The target, an Hpt domain-containing protein from Mariprofundus sp. NF: MREGVVAGMDSGLTTSALLDDEKLASLFTMIRAPGKREQLICAFESSGSEHVEKLKLAVAQNDREAFFKRLHSLKGSAGTMALCGLVAICSLREDDEHPLTVSQMSTCAKVVEEVYQHSCSLLRDYQKSSVL

The starting antibody Fv, numbered sequentially along each chain: VH: EVQLQESGPSLVKPSQTLSLTCSVTGDSITRNGWSWIRKFPGNKLEYMGYISKKGGTGYHPSLKSRISITRDTSKNQHYLQLSSVTTEDTATYYCANLKLEYWGEGTLVTVSA VL: DIVLTQSPATLSVTPGDSVSLSCRASQSINFLLHWYQQKSHESPRLLIKYVLALVSGIPSRFSGSGSGTDFTLSINSVETEDFGMYFCQQITKNGVTFGGGTKLEIK

Folding the sequences together gives this model.
Amino acid sequence: MREGVVAGMDSGLTTSALLDDEKLASLFTMIRAPGKREQLICAFESSGSEHVEKLKLAVAQNDREAFFKRLHSLKGSAGTMALCGLVAICSLREDDEHPLTVSQMSTCAKVVEEVYQHSCSLLRDYQKSSVL
Amino acid sequence: EVQLQESGPSLVKPSQTLSLTCSVTGDSITRNGWSWIRKFPGNKLEYMGYISKKGGTGYHPSLKSRISITRDTSKNQHYLQLSSVTTEDTATYYCANLKLEYWGEGTLVTVSA
Amino acid sequence: DIVLTQSPATLSVTPGDSVSLSCRASQSINFLLHWYQQKSHESPRLLIKYVLALVSGIPSRFSGSGSGTDFTLSINSVETEDFGMYFCQQITKNGVTFGGGTKLEIK
Repeated sequence: MREGVVAGMDSGLTTSALLDDEKLASLFTMIRAPGKREQLICAFESSGSEHVEKLKLAVAQNDREAFFKRLHSLKGSAGTMALCGLVAICSLREDDEHPLTVSQMSTCAKVVEEVYQHSCSLLRDYQKSSVL
Repeated sequence: EVQLQESGPSLVKPSQTLSLTCSVTGDSITRNGWSWIRKFPGNKLEYMGYISKKGGTGYHPSLKSRISITRDTSKNQHYLQLSSVTTEDTATYYCANLKLEYWGEGTLVTVSA
Repeated sequence: DIVLTQSPATLSVTPGDSVSLSCRASQSINFLLHWYQQKSHESPRLLIKYVLALVSGIPSRFSGSGSGTDFTLSINSVETEDFGMYFCQQITKNGVTFGGGTKLEIK
């Protein structure tokens, strides 16, 4: 497929599924000092990377308490950065009748990592367009 | 609570333009993007296109030459126009928000001579 | 175009059975795979977002799994209100497509 050529739908649909651009714009409007937006994105990337790594470790160790703890932490960080897709995935739930299997926890960790990486790219793309 | 309602003709003749209205209540249409979807006989769903909250549009490639999605913010409505219809355009038409989380009731449109 | 192929086309079950509905993509897709339910005379209802994230208000007997080209919607202990059509849906930079649907019906 040709990159940069939209065969009918633009990337706006995929962006809106993952990023609340109105909320992010409001956040960045409140930030005026040079480099402060970069610092905020770097802070998210750093803390999010740690949460993703700890999530994967929890799955490997079959540690359910750590698994949900890391989802909750990442949900908070993602919410602050207006990353609505990552928030939705990190809101994964279970109940006593239908607890998550190890396979489902593993699938969740893979999806979280992929969405996290895509979300970081979207934040960086947003930063480039707002600077230029 | 946001509600969506499709309206328009239930019968359209071949070669005419199908025109549908989506009326939105409970929020301003400028706060969201909006989508049109249709379901053919036989239960096949097709995503037709969208209008973003900033007014930009995107359309299914097979429809791009015949479709227009517009809005009127003063009436809190958005619209679908599909030109040069054939019997293959017979379907139930739905409007929905951009993320397809909540949908209108749908309206059946039959294209027949 | 990315084609989503759902199988089986029809699945006949007794309430209480556990079932799995398949959605296969014509090429690898990532996490933007969603599942919808549509009962007779109703609009589609979003069940699952991003392969596995249950929408608020959806019973926990529904679950999603898969990656790449192969995705599954599972229903543990089907209830009478679960009968109807099920569609998978993907979003990529190349567009939005739906699967052909699986009809879940009472045996």

The site was largely helical, with a loop around target M9. The heavy chain covered target M9, L13 and S16 and formed salt bridges with D21 and E22. The light chain lay across target A17, L18 and the helices bearing I89 and V111, while its framework hydrogen-bonded to D95, H98 and Q104.

All structures and effects on binding here were computed, not measured. Each round altered the template, the best design so far, and substitutions were kept only when they improved on it.

## Round 1

Predicted affinity fell after heavy-chain Y to H at position 59 and light-chain Y to F at 50, I to W at 91 and N to S at 94. Light-chain F50 stayed against target G85 and I89 but, lacking a hydroxyl, lost the hydrogen bond to the A17 backbone, a plausible cost. Light-chain W91 settled against target L13, while the other two positions remained peripheral.

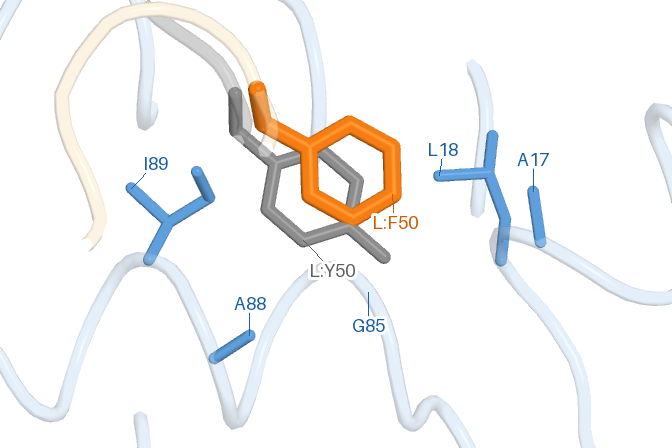
Light-chain Y to F at position 50 with target A17, L18, G85, A88 and I89, with the old side chain gray, the new one orange and the target blue. Only one of the repeated predictions is pictured each time, with dashes for its possible hydrogen bonds; the description keeps to bonds found in a majority of the models.

## Round 2

The variant with light-chain F to W at position 31, K to D at 49, Y to H at 50 and T to Y at 92 was predicted to bind far more weakly. It could not be placed reliably. Light-chain F31 had rested against target L18, E114, V115 and H118, and Y50 against I89, so two contacting rings had changed together.

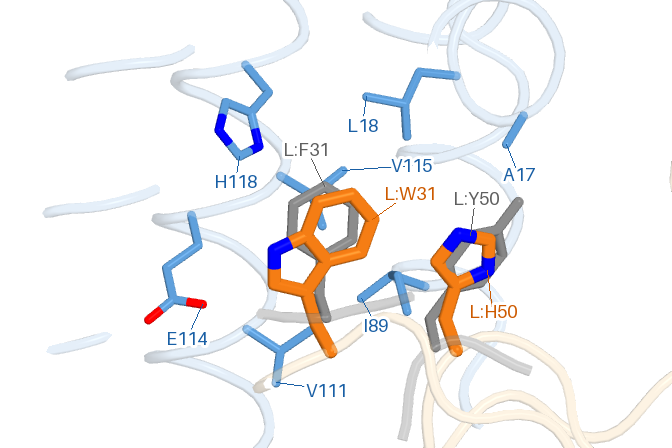
Light-chain F to W at position 31 and Y to H at 50, with target L18, I89, E114 and H118.

## Round 3

Introducing heavy-chain Y to F at position 59 and K to T at 99, with light-chain N to E at 30, left predicted binding about the same. Heavy-chain T99 touched target A17 as well as S16, and light-chain E30 gained a hydrogen bond to target H118. These new contacts brought no net benefit, and the template stayed.

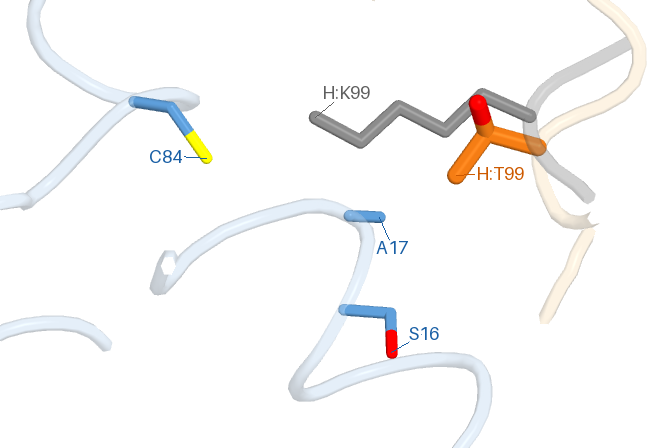
Heavy-chain K to T at position 99, with target S16, A17 and C84.

## Round 4

Carrying heavy-chain Y to S at position 50 and light-chain V to A at 51, the modelled complex appeared far less stable. Its geometry was uncertain. Heavy-chain Y50 had covered target M9 and L13, whereas light-chain V51 had only grazed T107 and V111. Replacing a broad ring with a small polar side chain was the likelier problem.

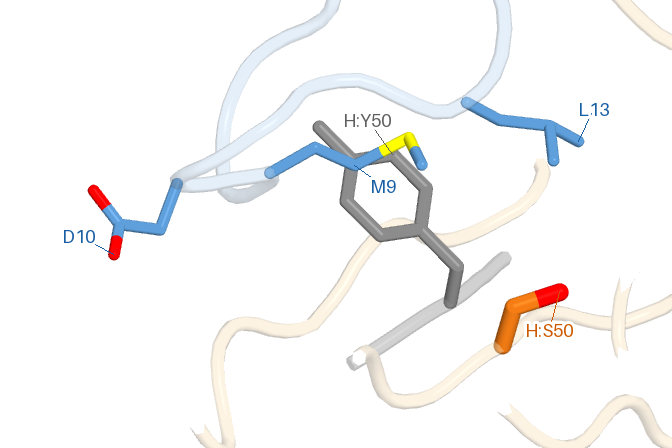
Heavy-chain Y to S at position 50, with target M9, D10 and L13.

## Round 5

After light-chain I to T at position 91 and N to L at 94, predicted affinity was reduced. No dependable binding arrangement emerged. Light-chain I91 had only brushed target L13 and T14, and N94 had no lasting contact, so the old contacts did not explain the loss.

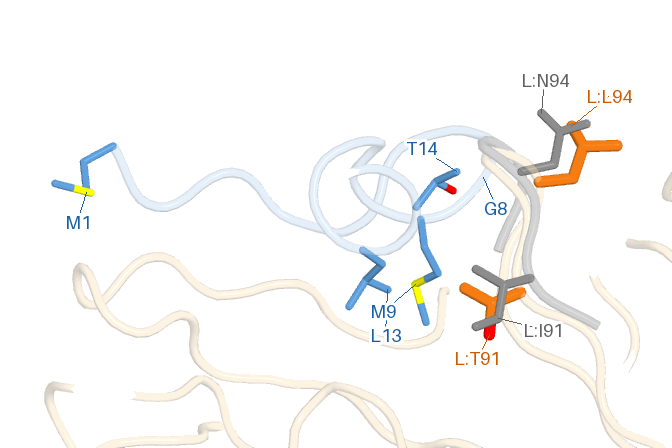
Light-chain I to T at position 91 and N to L at 94, with target M9, L13 and T14.

## Round 6

With heavy-chain Y to S at position 50, K to H at 53 and L to G at 98, plus light-chain L to I at 54, the variant was expected to bind far more weakly. Its position was unresolved. Heavy-chain Y50 and L98 had both covered target L13, and K53 had paired with D21 and E22. Nonpolar cover and charge pairing were probably lost together.

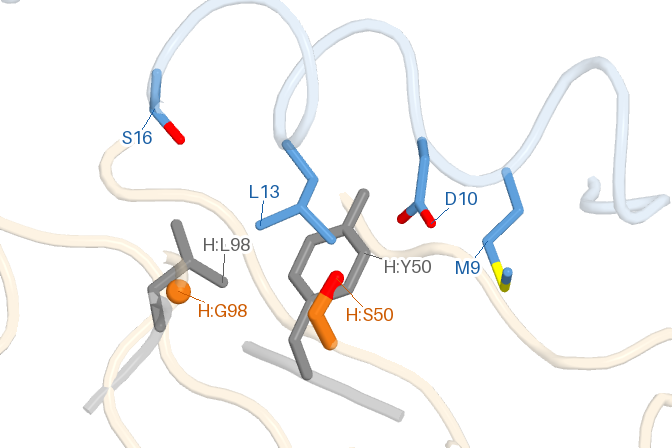
Heavy-chain Y to S at position 50 and L to G at 98, with target M9, L13 and S16.

## Round 7

Introducing heavy-chain K to F at position 53 and K to N at 54, with light-chain L to W at 52 and A to L at 53, lowered predicted binding. No trustworthy structure resulted. Phenylalanine could not replace the salt bridges to target D21 and E22. The larger light-chain residues may also have crowded target L92, V111 and I89, which their predecessors already touched.

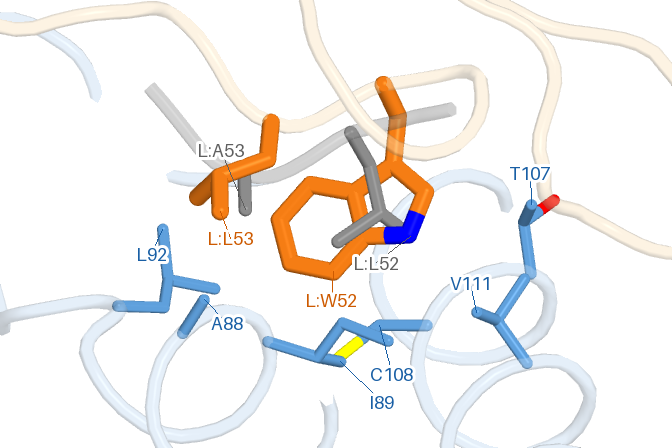
Light-chain L to W at position 52 and A to L at 53, with target I89, L92 and V111.

## Round 8

The complex carrying heavy-chain Y to F at position 50 and light-chain S to H at 56 was computed to be less stable. Heavy-chain F50 only skimmed target D10 and L13, where tyrosine had sat firmly against M9 and L13. Light-chain position 56 made no steady contact in either form, suggesting that the tyrosine hydroxyl helped seat the ring.

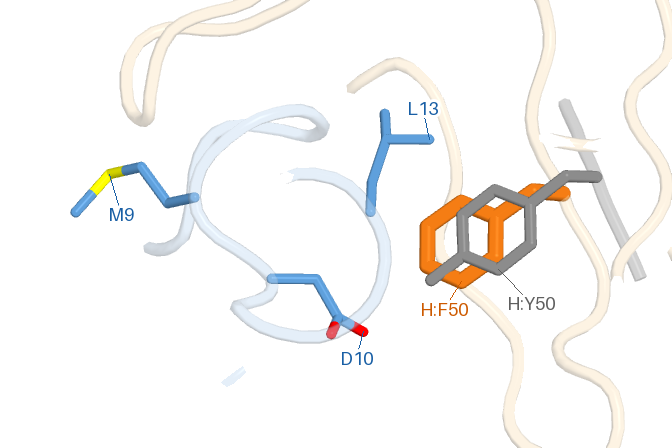
Heavy-chain Y to F at position 50, with target M9, D10 and L13.

## Round 9

Predicted affinity improved after heavy-chain K to R at position 53 and light-chain L to I at 52. Heavy-chain R53 kept the salt bridge to target D21 and lay against E22. Light-chain I52 retained target T107, C108 and V111 but let go of L92. Arginine's broad charged group or isoleucine's earlier branch may have fitted better, though the contacts showed no obvious gain. Both entered the template.

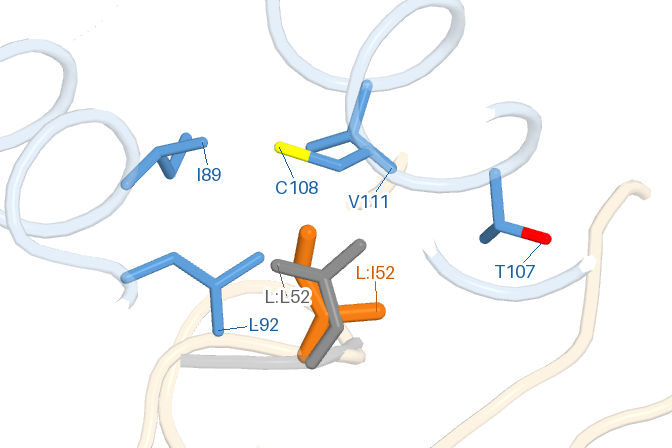
Light-chain L to I at position 52, with target L92, T107, C108 and V111.

## Round 10

The variant with heavy-chain K to D at position 54 and G to S at 58 was predicted to bind about as well as the template. Heavy-chain S58 added a hydrogen bond to the target G8 backbone, while position 54 stayed out of steady contact. A bond at this probably exposed edge may have offered little over water. Neither substitution was kept.

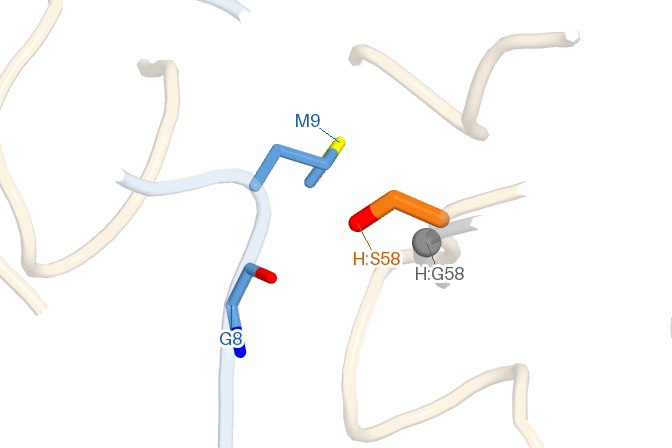
Heavy-chain G to S at position 58, with target G8 and M9.

## Round 11

Introducing heavy-chain R to S at position 53 and L to Q at 100, with light-chain I to L at 52 and V to I at 96, sharply lowered predicted binding. The variant had no reliable placement. Serine lacked the charge and reach to pair with target D21, a plausible cause, but the light-chain residue facing target C108 and V111 had changed too.

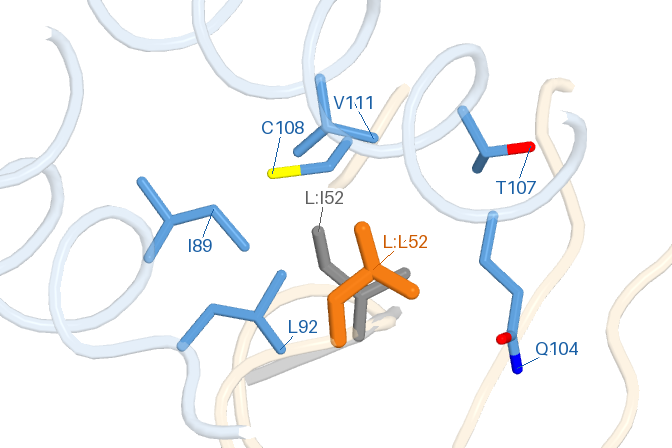
Light-chain I to L at position 52, with target L92, T107, C108 and V111.

## Round 12

Carrying heavy-chain Y to D at position 50, with light-chain K to Y at 49 and Y to R at 50, the modelled complex appeared far less stable. How it would assemble was unclear. One tyrosine had covered target M9 and L13, the other G85, A88 and I89. Charged replacements probably suited these nonpolar surfaces poorly.

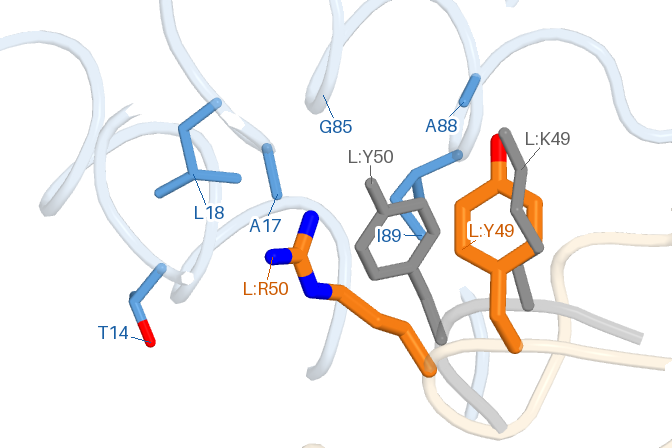
Light-chain Y to R at position 50 and K to Y at 49, with target A17, G85, A88 and I89.

## Round 13

After light-chain N to E at position 30, F to N at 31, I to L at 91 and G to Y at 95, predicted affinity improved greatly. The binder shifted on the target. Light-chain N31 hydrogen-bonded to target E114, which phenylalanine could only lean against, and kept contact with V111. Light-chain E30 bonded to target H118, L91 moved onto T14 and A17, and Y95 grazed T14.

The light-chain N94 backbone also gained a hydrogen bond to target T14, while heavy-chain Y50 left M9. E30 had appeared in round 3 without net benefit, so the gain probably involved its companions. All four entered the template.

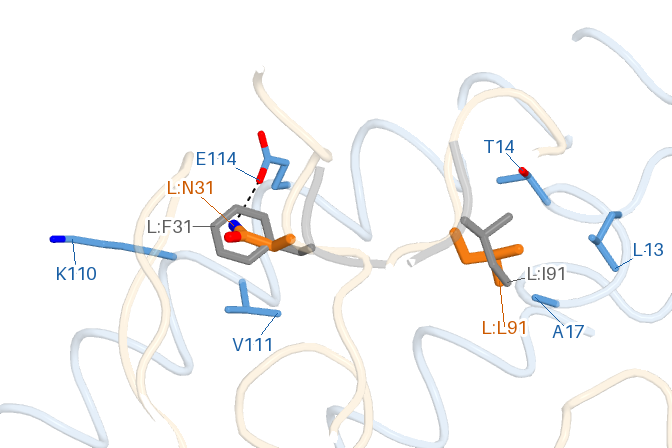
Light-chain F to N at position 31 and I to L at 91, with target T14, A17, V111 and E114.

## Round 14

With heavy-chain R to S at position 53 and light-chain I to D at 29, E to N at 30 and I to L at 52, the variant was expected to bind far more weakly. Heavy-chain S53 lost the salt bridges to target D21 and E22, a likely cost. Light-chain N30 still bonded to target H118, and L52 traded V111 for L92. Light-chain D29 made no steady contact, and N94 lost its backbone bond to target T14.

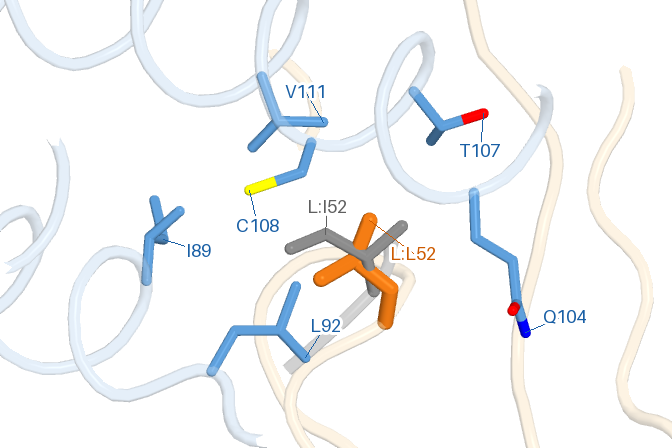
Light-chain I to L at position 52, with target L92, T107, C108 and V111.

## Round 15

Introducing heavy-chain K to R at position 54 and G to Y at 58, with light-chain N to F at 31 and L to A at 91, greatly lowered predicted binding. Light-chain F31 spread across target L18, E114, V115 and H118 but gave up the hydrogen bond to E114. Light-chain A91 lost target A17, L32 left L18, and N94 lost its bond to T14. The heavy-chain substitutions scarcely reached the target, pointing to the light-chain pair as the likelier cause.

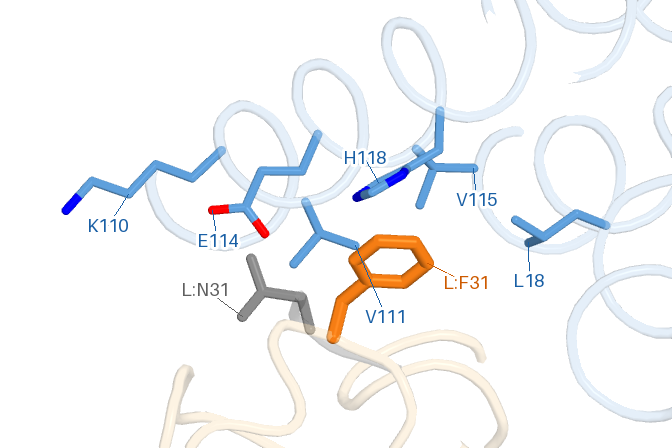
Light-chain N to F at position 31, with target L18, V111, E114 and H118.

## Round 16

The complex carrying heavy-chain G to Y at position 58 and K to V at 99, with light-chain V to E at 55, was computed to be more stable. Heavy-chain V99 nestled against target S16 and A17, which lysine had only brushed, while the other two made no steady contact. Light-chain S63 bonded to target Q104, and N76 met H98. Compact valine plausibly suited these small target residues, although threonine had reached them in round 3 without net gain. All three were kept.

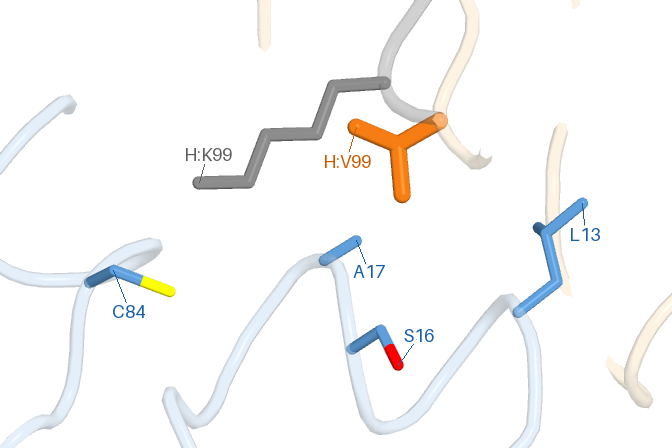
Heavy-chain K to V at position 99, with target L13, S16, A17 and C84.

## The resulting design

The best design combined rounds 9, 13 and 16, and was predicted to bind far better than the start, with a confidently modelled interface.

Its sequence: VH: EVQLQESGPSLVKPSQTLSLTCSVTGDSITRNGWSWIRKFPGNKLEYMGYISRKGGTYYHPSLKSRISITRDTSKNQHYLQLSSVTTEDTATYYCANLVLEYWGEGTLVTVSA VL: DIVLTQSPATLSVTPGDSVSLSCRASQSIENLLHWYQQKSHESPRLLIKYVIALESGIPSRFSGSGSGTDFTLSINSVETEDFGMYFCQQLTKNYVTFGGGTKLEIK

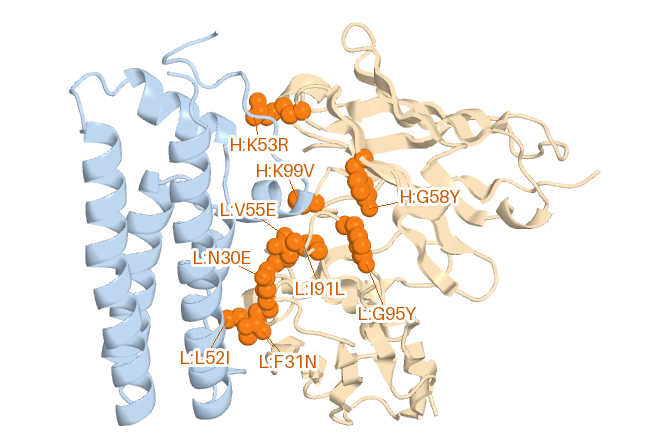
The whole final complex, with the target pale blue, the binder pale orange and side chains differing from the start as orange spheres.

## What the target wanted

The predictions favored nonpolar cover for target L13, supplied by heavy-chain Y47, Y50 and L98 and light-chain L91 and V96. They favored tyrosine at position 50 of both chains, with the light-chain ring against target I89 and its hydroxyl reaching the A17 backbone. Target D21 and E22 appeared to need a long positive side chain at heavy-chain 53, with arginine in the best design.

Compact branched residues were favored at light-chain 52, facing target T107 and C108, and at heavy-chain 99, facing S16 and A17. Polar partners completed the interface: light-chain N31 for target E114, the backbone around light-chain N94 for T14, and light-chain framework serines for D95, H98 and Q104.

The predictions argued against replacing either position 50 tyrosine, removing the charge at heavy-chain 53, adding bulk at light-chain 52 and 53, or restoring the ring at light-chain 31. Because substitutions always came in groups, each preference remained an inference.